# Mutating a nanobody against a Pseudomonas HEAT repeat protein

The surface this nanobody covers is a mostly helical face of a HEAT repeat domain-containing protein from the Pseudomonas aeruginosa group. It offers a tryptophan, a spread of aliphatic side chains and several glutamates. All structures and binding outcomes here come from computation, not measurement.

Target sequence: MRSVEKLTQYEPTPDVLSSVRSALSDTDELVRLVSAEALGDWKDLSSESLLDNLLKDPDWLVRGEAAISLEKIGSQKNNRNY

Starting nanobody: QVQLQESGGGLVQPGGSLRLSCAASGLTDGRQYMSWYRQAPGKERELVATTVPGTSVTQYADSVKGRFTISRDNAKNTVSLQMNSLKPEDTAVYYCNLINFRGFNLNYYWGQGTQVTVSS

Computed backbone of the complex, before any changes:
Amino acid sequence: MRSVEKLTQYEPTPDVLSSVRSALSDTDELVRLVSAEALGDWKDLSSESLLDNLLKDPDWLVRGEAAISLEKIGSQKNNRNY
Amino acid sequence: QVQLQESGGGLVQPGGSLRLSCAASGLTDGRQYMSWYRQAPGKERELVATTVPGTSVTQYADSVKGRFTISRDNAKNTVSLQMNSLKPEDTAVYYCNLINFRGFNLNYYWGQGTQVTVSS
């Protein structure tokens, strides 16, 4: 699903976030991989449980990217004290 | 241009240990997964162990968990594989692998491989 590639180029509106979160369960491992990267880069706290499920993904790159994105989301929590 | 230089293979007896090393040069920007794969005669190449860039997370094939340890030195762009309690089933050519990931743009790089033989 290459449409995820275009969505990840923009600021994450609620609709973009919803679409990219849904892409975490795509049958194509490259789509899951790129979606996990985007949600981590955006520090989307709402996707934490979805990314956690990806730690058991059959594709090892998807598992690796999920771990990276979960670390980035943890950094977001630390930055919330403005 | 990315180049990978492996070392450390050889012949050992069952129960023995070896340490493989792989140095990468020519790296560009991007997220770089550095991993070890192996290929036994008549089998497909399989992932053995990998590091996850920017984290302390490592991943292992079930057949090597508890016996093999992967480590990465980011300053030297070197990945090592400590292989303990070696079994005849571990006999294979071991390949260093680097995946450079930038969005949908994945580039795969392979070393020439180093032979590991576990035999009495």
């Amino acid at each position: 699903m290459r449409s995820v590639e275009k969505l990840t180029q923009y600021e994450p509106t609620p609709d973009v976030l919803s679409s990219v979160r849904s892409a975490l369960s795509d049958t194509d491992e490259l789509v899951r991989l790129v979606s996990a990267e985007a949600l981590g880069d955006w520090k989307d706290l709402s996707s934490e449980s979805l990314l956690d499920n990806l730690l058991k993904d059959p594709d090892w790159l998807v598992r690796g990217e999920a771990a990276i994105s979960l670390e980035k989301i943890g950094s977001q929590k630390n930055n919330r004290n403005y | 241009q990315v180049q990978l230089q492996e070392s450390g293979g050889g012949l050992v007896q069952p129960g023995g240990s070896l340490r493989l090393s792989c140095a990468a040069s020519g790296l560009t920007d991007g997220r770089q997964y550095m991993s070890w794969y192996r290929q036994a005669p008549g089998k497909e190449r399989e992932l053995v162990a990998t590091t996850v860039p920017g984290t302390s997370v490592t991943q292992y094939a079930d057949s090597v968990k508890g016996r093999f340890t992967i480590s990465r030195d980011n300053a030297k762009n070197t990945v090592s594989l400590q292989m303990n309690s070696l079994k005849p089933e571990d006999t294979a050519v071991y390949y260093c692998n680097l995946i450079n990931f930038r969005g949908f743009n994945l580039n795969y790089y392979w070393g020439q491989g180093t032979q590991v033989t576990v035999s009495s």

Numbering runs sequentially along each chain, without an antibody scheme. At the start, the binder's framework and CDR2 cover target Trp60 and Ile68, CDR1 meets Glu65, and CDR3 lies across Leu30, Leu33 and Val34. Each variant is built on and compared with the parent sequence, meaning the best design so far.

## Y33T

So here's the deal with Y33T: it is predicted to bind far worse, with no reliable pose. Binder Tyr33 rests against target Trp60, Leu61 and Gly64 and hydrogen-bonds to the side chain and backbone of Glu65. Threonine keeps a hydroxyl but probably lacks the reach for that job.

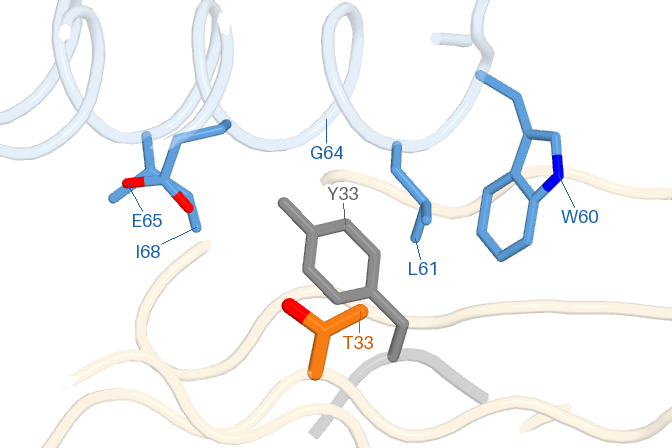
Y33T, with the old side chain gray, the new one orange, and target Trp60, Leu61 and Glu65 in blue. Each close-up shows one of several predicted models, with close polar atoms joined by dashes; some don't hold up in repeat predictions, and the text doesn't count them.

## I99T

If the binder undergoes I99T, its complex is expected to form more readily. This CDR3 position touches target Trp60 and Leu61 either way, so its own contacts don't explain the gain. Elsewhere, binder Leu106 picks up target Leu61 and binder Gln59 leans on Arg63, while binder Tyr37 loses its hydrogen bond to Trp60. I99T joins the parent sequence.

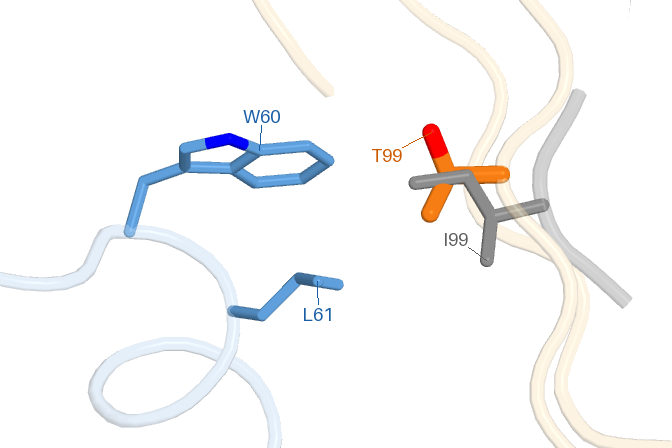
I99T beside target Trp60 and Leu61.

## V52H and F104Y

Model output for V52H with F104Y: severely impaired binding and no trustworthy placement. In CDR2, Val52 sits against target Gly64 and Ile68, while Phe104 in CDR3 covers Glu5, Leu30, Val31 and Val34. Both mutations bring polar groups to largely nonpolar spots, so either could be responsible.

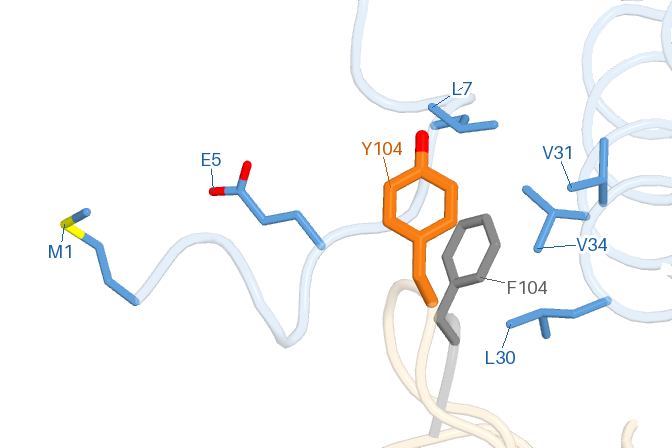
F104Y near target Glu5, Leu30, Val31 and Val34.

## T99N and L106E

With T99N plus L106E, the deal is much weaker predicted binding and no settled complex. Binder Thr99 and Leu106 both touch target Leu61. A carboxylate beside that leucine is plausibly costly, though the asparagine may contribute.

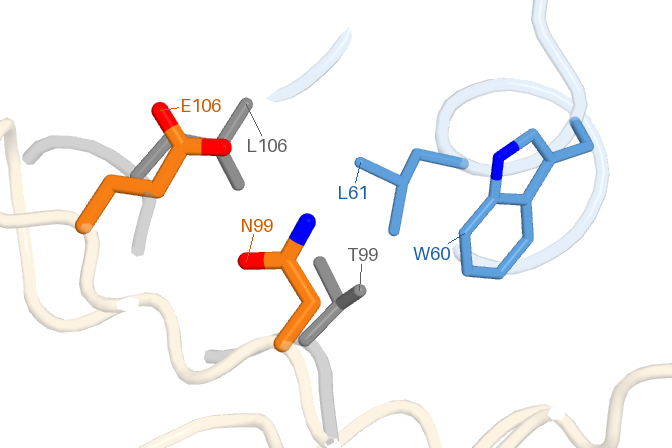
T99N and L106E laid onto the parent's pose, with target Trp60 and Leu61.

## P53Y and L106A

Make P53Y and L106A, and the complex is predicted to form less readily. Pro53 in CDR2 touches target Ile68 and binder Leu106 touches Leu61, but neither replacement holds a lasting contact. Binder Ser56 and Val57 find target Glu71 and Ile68, while binder Gln59 lets go of Arg63, suggesting that CDR2 shifts.

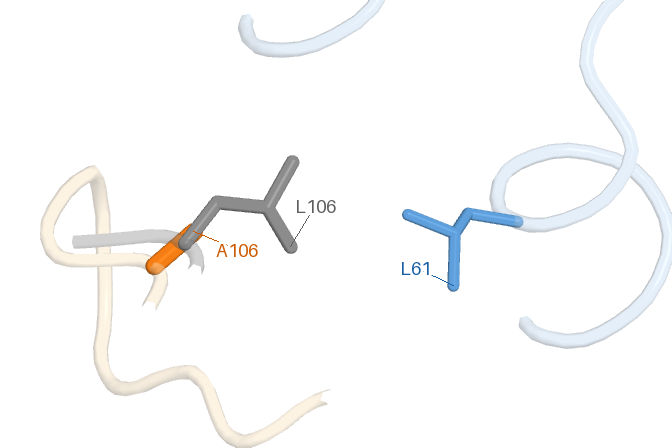
L106A beside target Leu61.

## F101T

Model output for F101T: essentially unaltered binding. The CDR3 ring spans target Leu33, Glu37 and Glu65, whereas threonine touches Leu61 instead. That new contact may compensate, or the ring may contribute little. The parent sequence keeps Phe101.

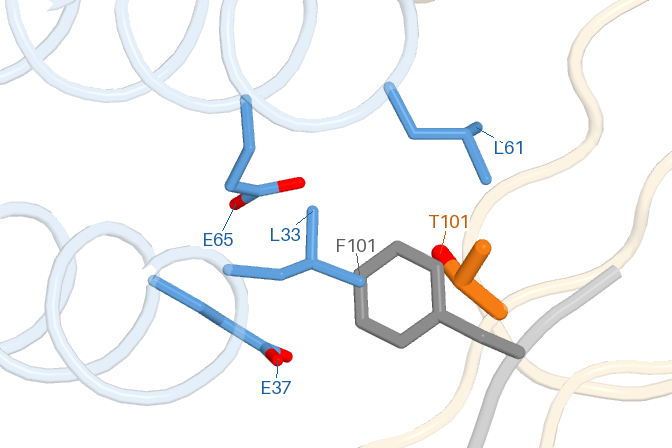
F101T among target Leu33, Glu37, Leu61 and Glu65.

## R31K and T55V

Here's the deal with R31K plus T55V: the modelled binding is better. Lys31 in CDR1 keeps arginine's salt bridges to target Glu37 and Glu65 and also lies against Glu65, though it remains near the like-charged Lys72. Val55 in CDR2 keeps target Ile68 and adds Glu71.

Elsewhere, binder Tyr37 regains its hydrogen bond to Trp60, and binder Phe101 and Leu106 reach target Val34 and Leu33. Snugger packing may explain the gain, but neither mutation can be credited alone. Both carry forward.

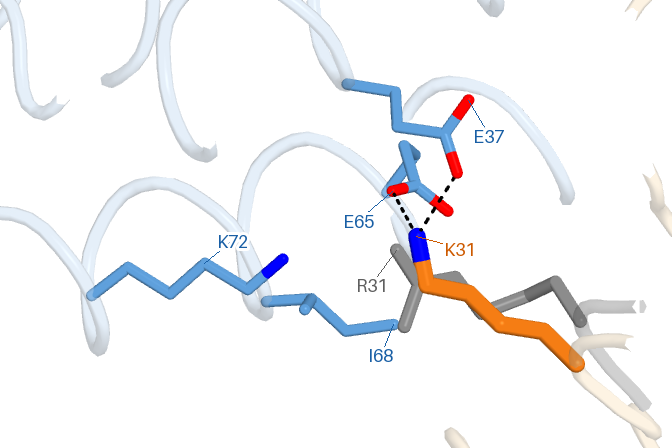
R31K with target Glu37, Glu65, Ile68 and Lys72.

## F101L and G103Y

If the binder takes F101L and G103Y, the complex is expected to form far less readily, and its geometry becomes uncertain. Binder Phe101 covers target Leu33, Val34, Glu37 and Glu65, while nearby Gly103 only grazes Val34. Since position 101 tolerates threonine in an earlier parent, crowding or a changed loop shape at 103 is the likelier cause.

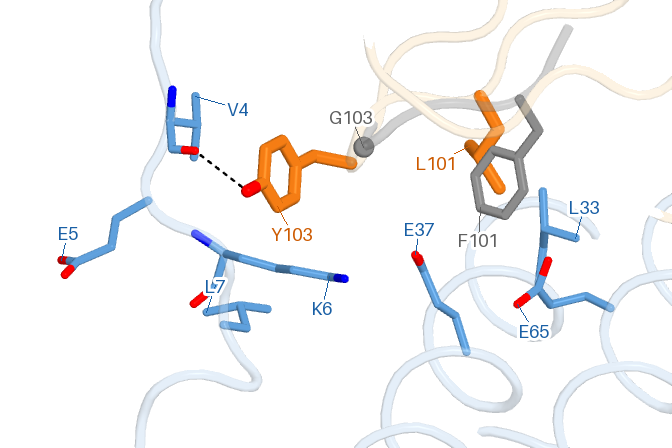
F101L and G103Y near target Val4, Glu5, Leu33 and Glu37.

## Y33N and S35G

Model output for Y33N with S35G: greatly impaired binding, without a dependable pose. In CDR1, Ser35 merely brushes target Trp60, so the larger loss is probably Tyr33, with its ring against Trp60 and its hydrogen bonds to Glu65.

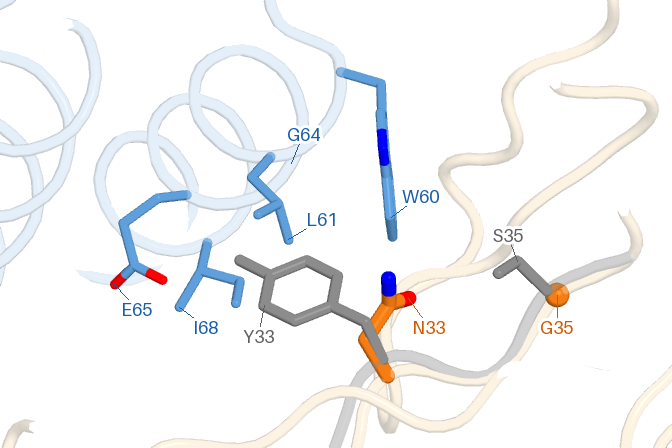
Y33N and S35G overlaid on the parent's pose, with target Trp60, Leu61 and Glu65.

## L106Y and Y108F

The story with L106Y plus Y108F is far worse predicted binding and no convincing arrangement. In CDR3, Leu106 now nestles among target Leu30, Leu33 and Leu61, while Tyr108 hardly reaches Leu61. A tyrosine may fit that leucine cluster poorly, although the two mutations aren't separated.

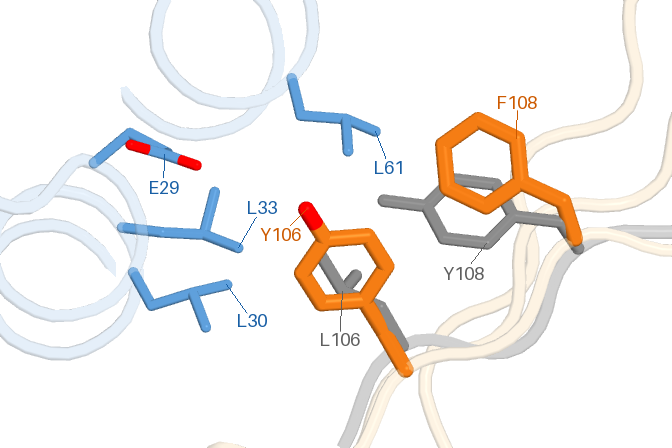
L106Y and Y108F beside target Leu30, Leu33 and Leu61.

## K31N and T99A

With K31N and T99A, the complex is predicted to form less readily. Binder Asn31 offers a hydrogen bond to target Glu37 in place of lysine's salt bridges, and binder Tyr33 loses its bond to the Glu65 backbone. Ala99 still touches target Leu61 as threonine does, which points tentatively to the lost charge.

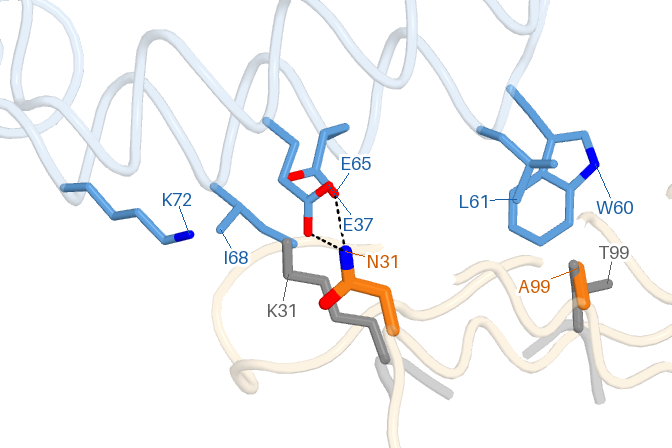
K31N and T99A with target Glu37, Leu61 and Glu65.

## Y33R and L106M

Model output for Y33R with L106M: badly impaired binding and no clear pose. Arginine might seem suited to target Glu65, but it probably cannot copy the fit of binder Tyr33 against Trp60, Leu61 and Gly64. Methionine's effect on the target's leucine cluster can't be read separately.

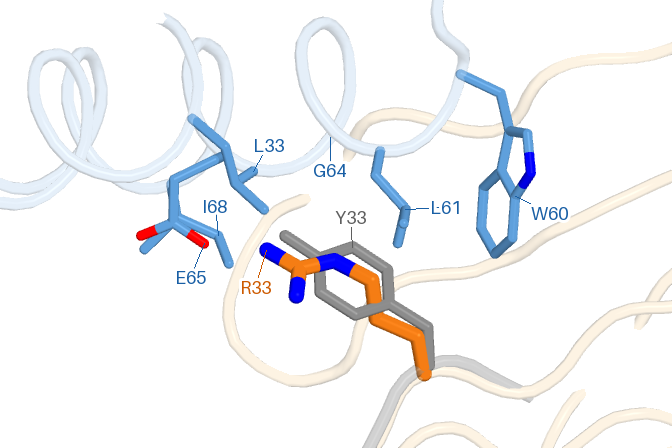
Y33R placed on the parent's pose, near target Trp60, Leu61, Gly64 and Glu65.

## Q32N and F104W

So here's the deal with Q32N plus F104W: it is predicted to bind better. Binder Trp104 keeps phenylalanine's contacts with target Glu5, Leu30 and Val34 and extends to Arg2, Val4 and Val31. Binder Ser35 also settles against Trp60. Position 32 in CDR1 has no consistent target contact either way, so the broader ring is a plausible explanation, though it isn't tested alone. Both mutations enter the parent sequence.

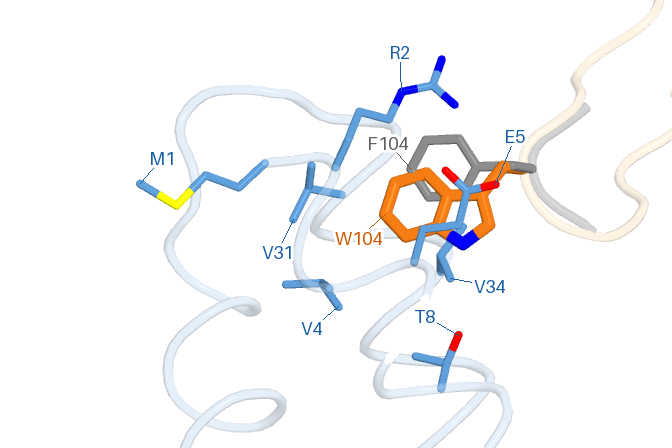
F104W among target Arg2, Val4, Glu5, Val31 and Val34.

## Y33S and T99R

Given Y33S and T99R, the complex is expected to form much less readily, and no credible pose emerges. Serine removes the binder's ring from target Trp60, while arginine puts a long, charged side chain where Thr99 meets target Leu61. Either could disrupt the fit.

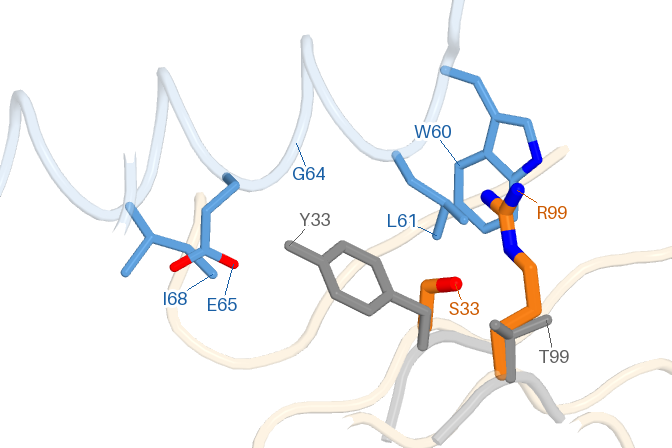
Y33S and T99R superimposed on the parent's pose, with target Trp60, Leu61 and Glu65.

## L106K

Model output for L106K: sharply impaired binding, with the placement unresolved. This single mutation puts a charge where binder Leu106 meets target Leu30, Leu33 and Leu61. Those leucines presumably cannot repay the cost of stripping water from lysine.

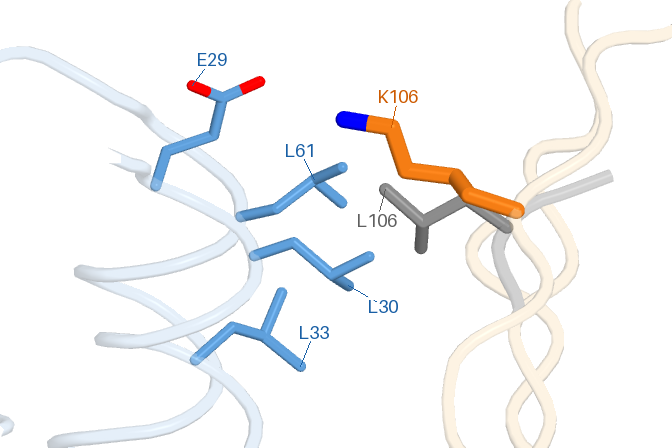
L106K near target Glu29, Leu30, Leu33 and Leu61.

## V52S

The deal with V52S is weaker predicted binding. Binder Val52 fits against target Gly64 and Ile68, whereas serine only skims Ile68. Binder Val57 gains target Ala67 and binder Gln59 bonds to the Trp60 backbone, but binder Ser35 slips off Trp60. The lost nonpolar packing seems to outweigh the gains.

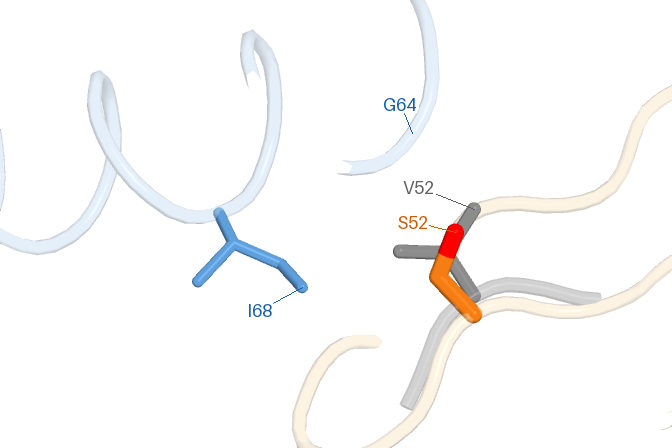
V52S beside target Gly64 and Ile68.

## What this target wants from a binder

The best design carries R31K, Q32N, T55V, I99T and F104W. It is predicted to bind far better than the start, with a confidently modelled interface.

Final sequence: QVQLQESGGGLVQPGGSLRLSCAASGLTDGKNYMSWYRQAPGKERELVATTVPGVSVTQYADSVKGRFTISRDNAKNTVSLQMNSLKPEDTAVYYCNLTNFRGWNLNYYWGQGTQVTVSS

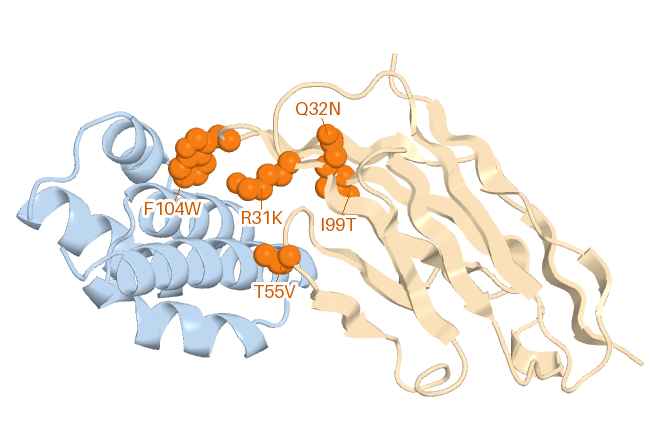
The whole final complex, target pale blue and binder pale orange, with side chains that differ from the start as orange spheres.

The predictions favor a tyrosine at binder position 33, lying against target Trp60 and Leu61 while hydrogen-bonding to Glu65, and a leucine at 106 for the target's leucine cluster. They also favor compact nonpolar CDR2 residues around target Ile68, most clearly Val52, alongside Pro53 and Val55. At binder position 99, threonine does better than isoleucine. Paired mutations suggest a lysine at 31 for target Glu37 and Glu65, and a tryptophan at 104 to span the target's N-terminal helix and the Leu30 to Val34 patch.

Binder position 101 looks more forgiving, at least of threonine. The predictions argue against replacing Tyr33, putting a charge at 106 or shrinking Val52 to serine. Less certainly, they also disfavor removing the positive charge at 31 or adding bulk at 103.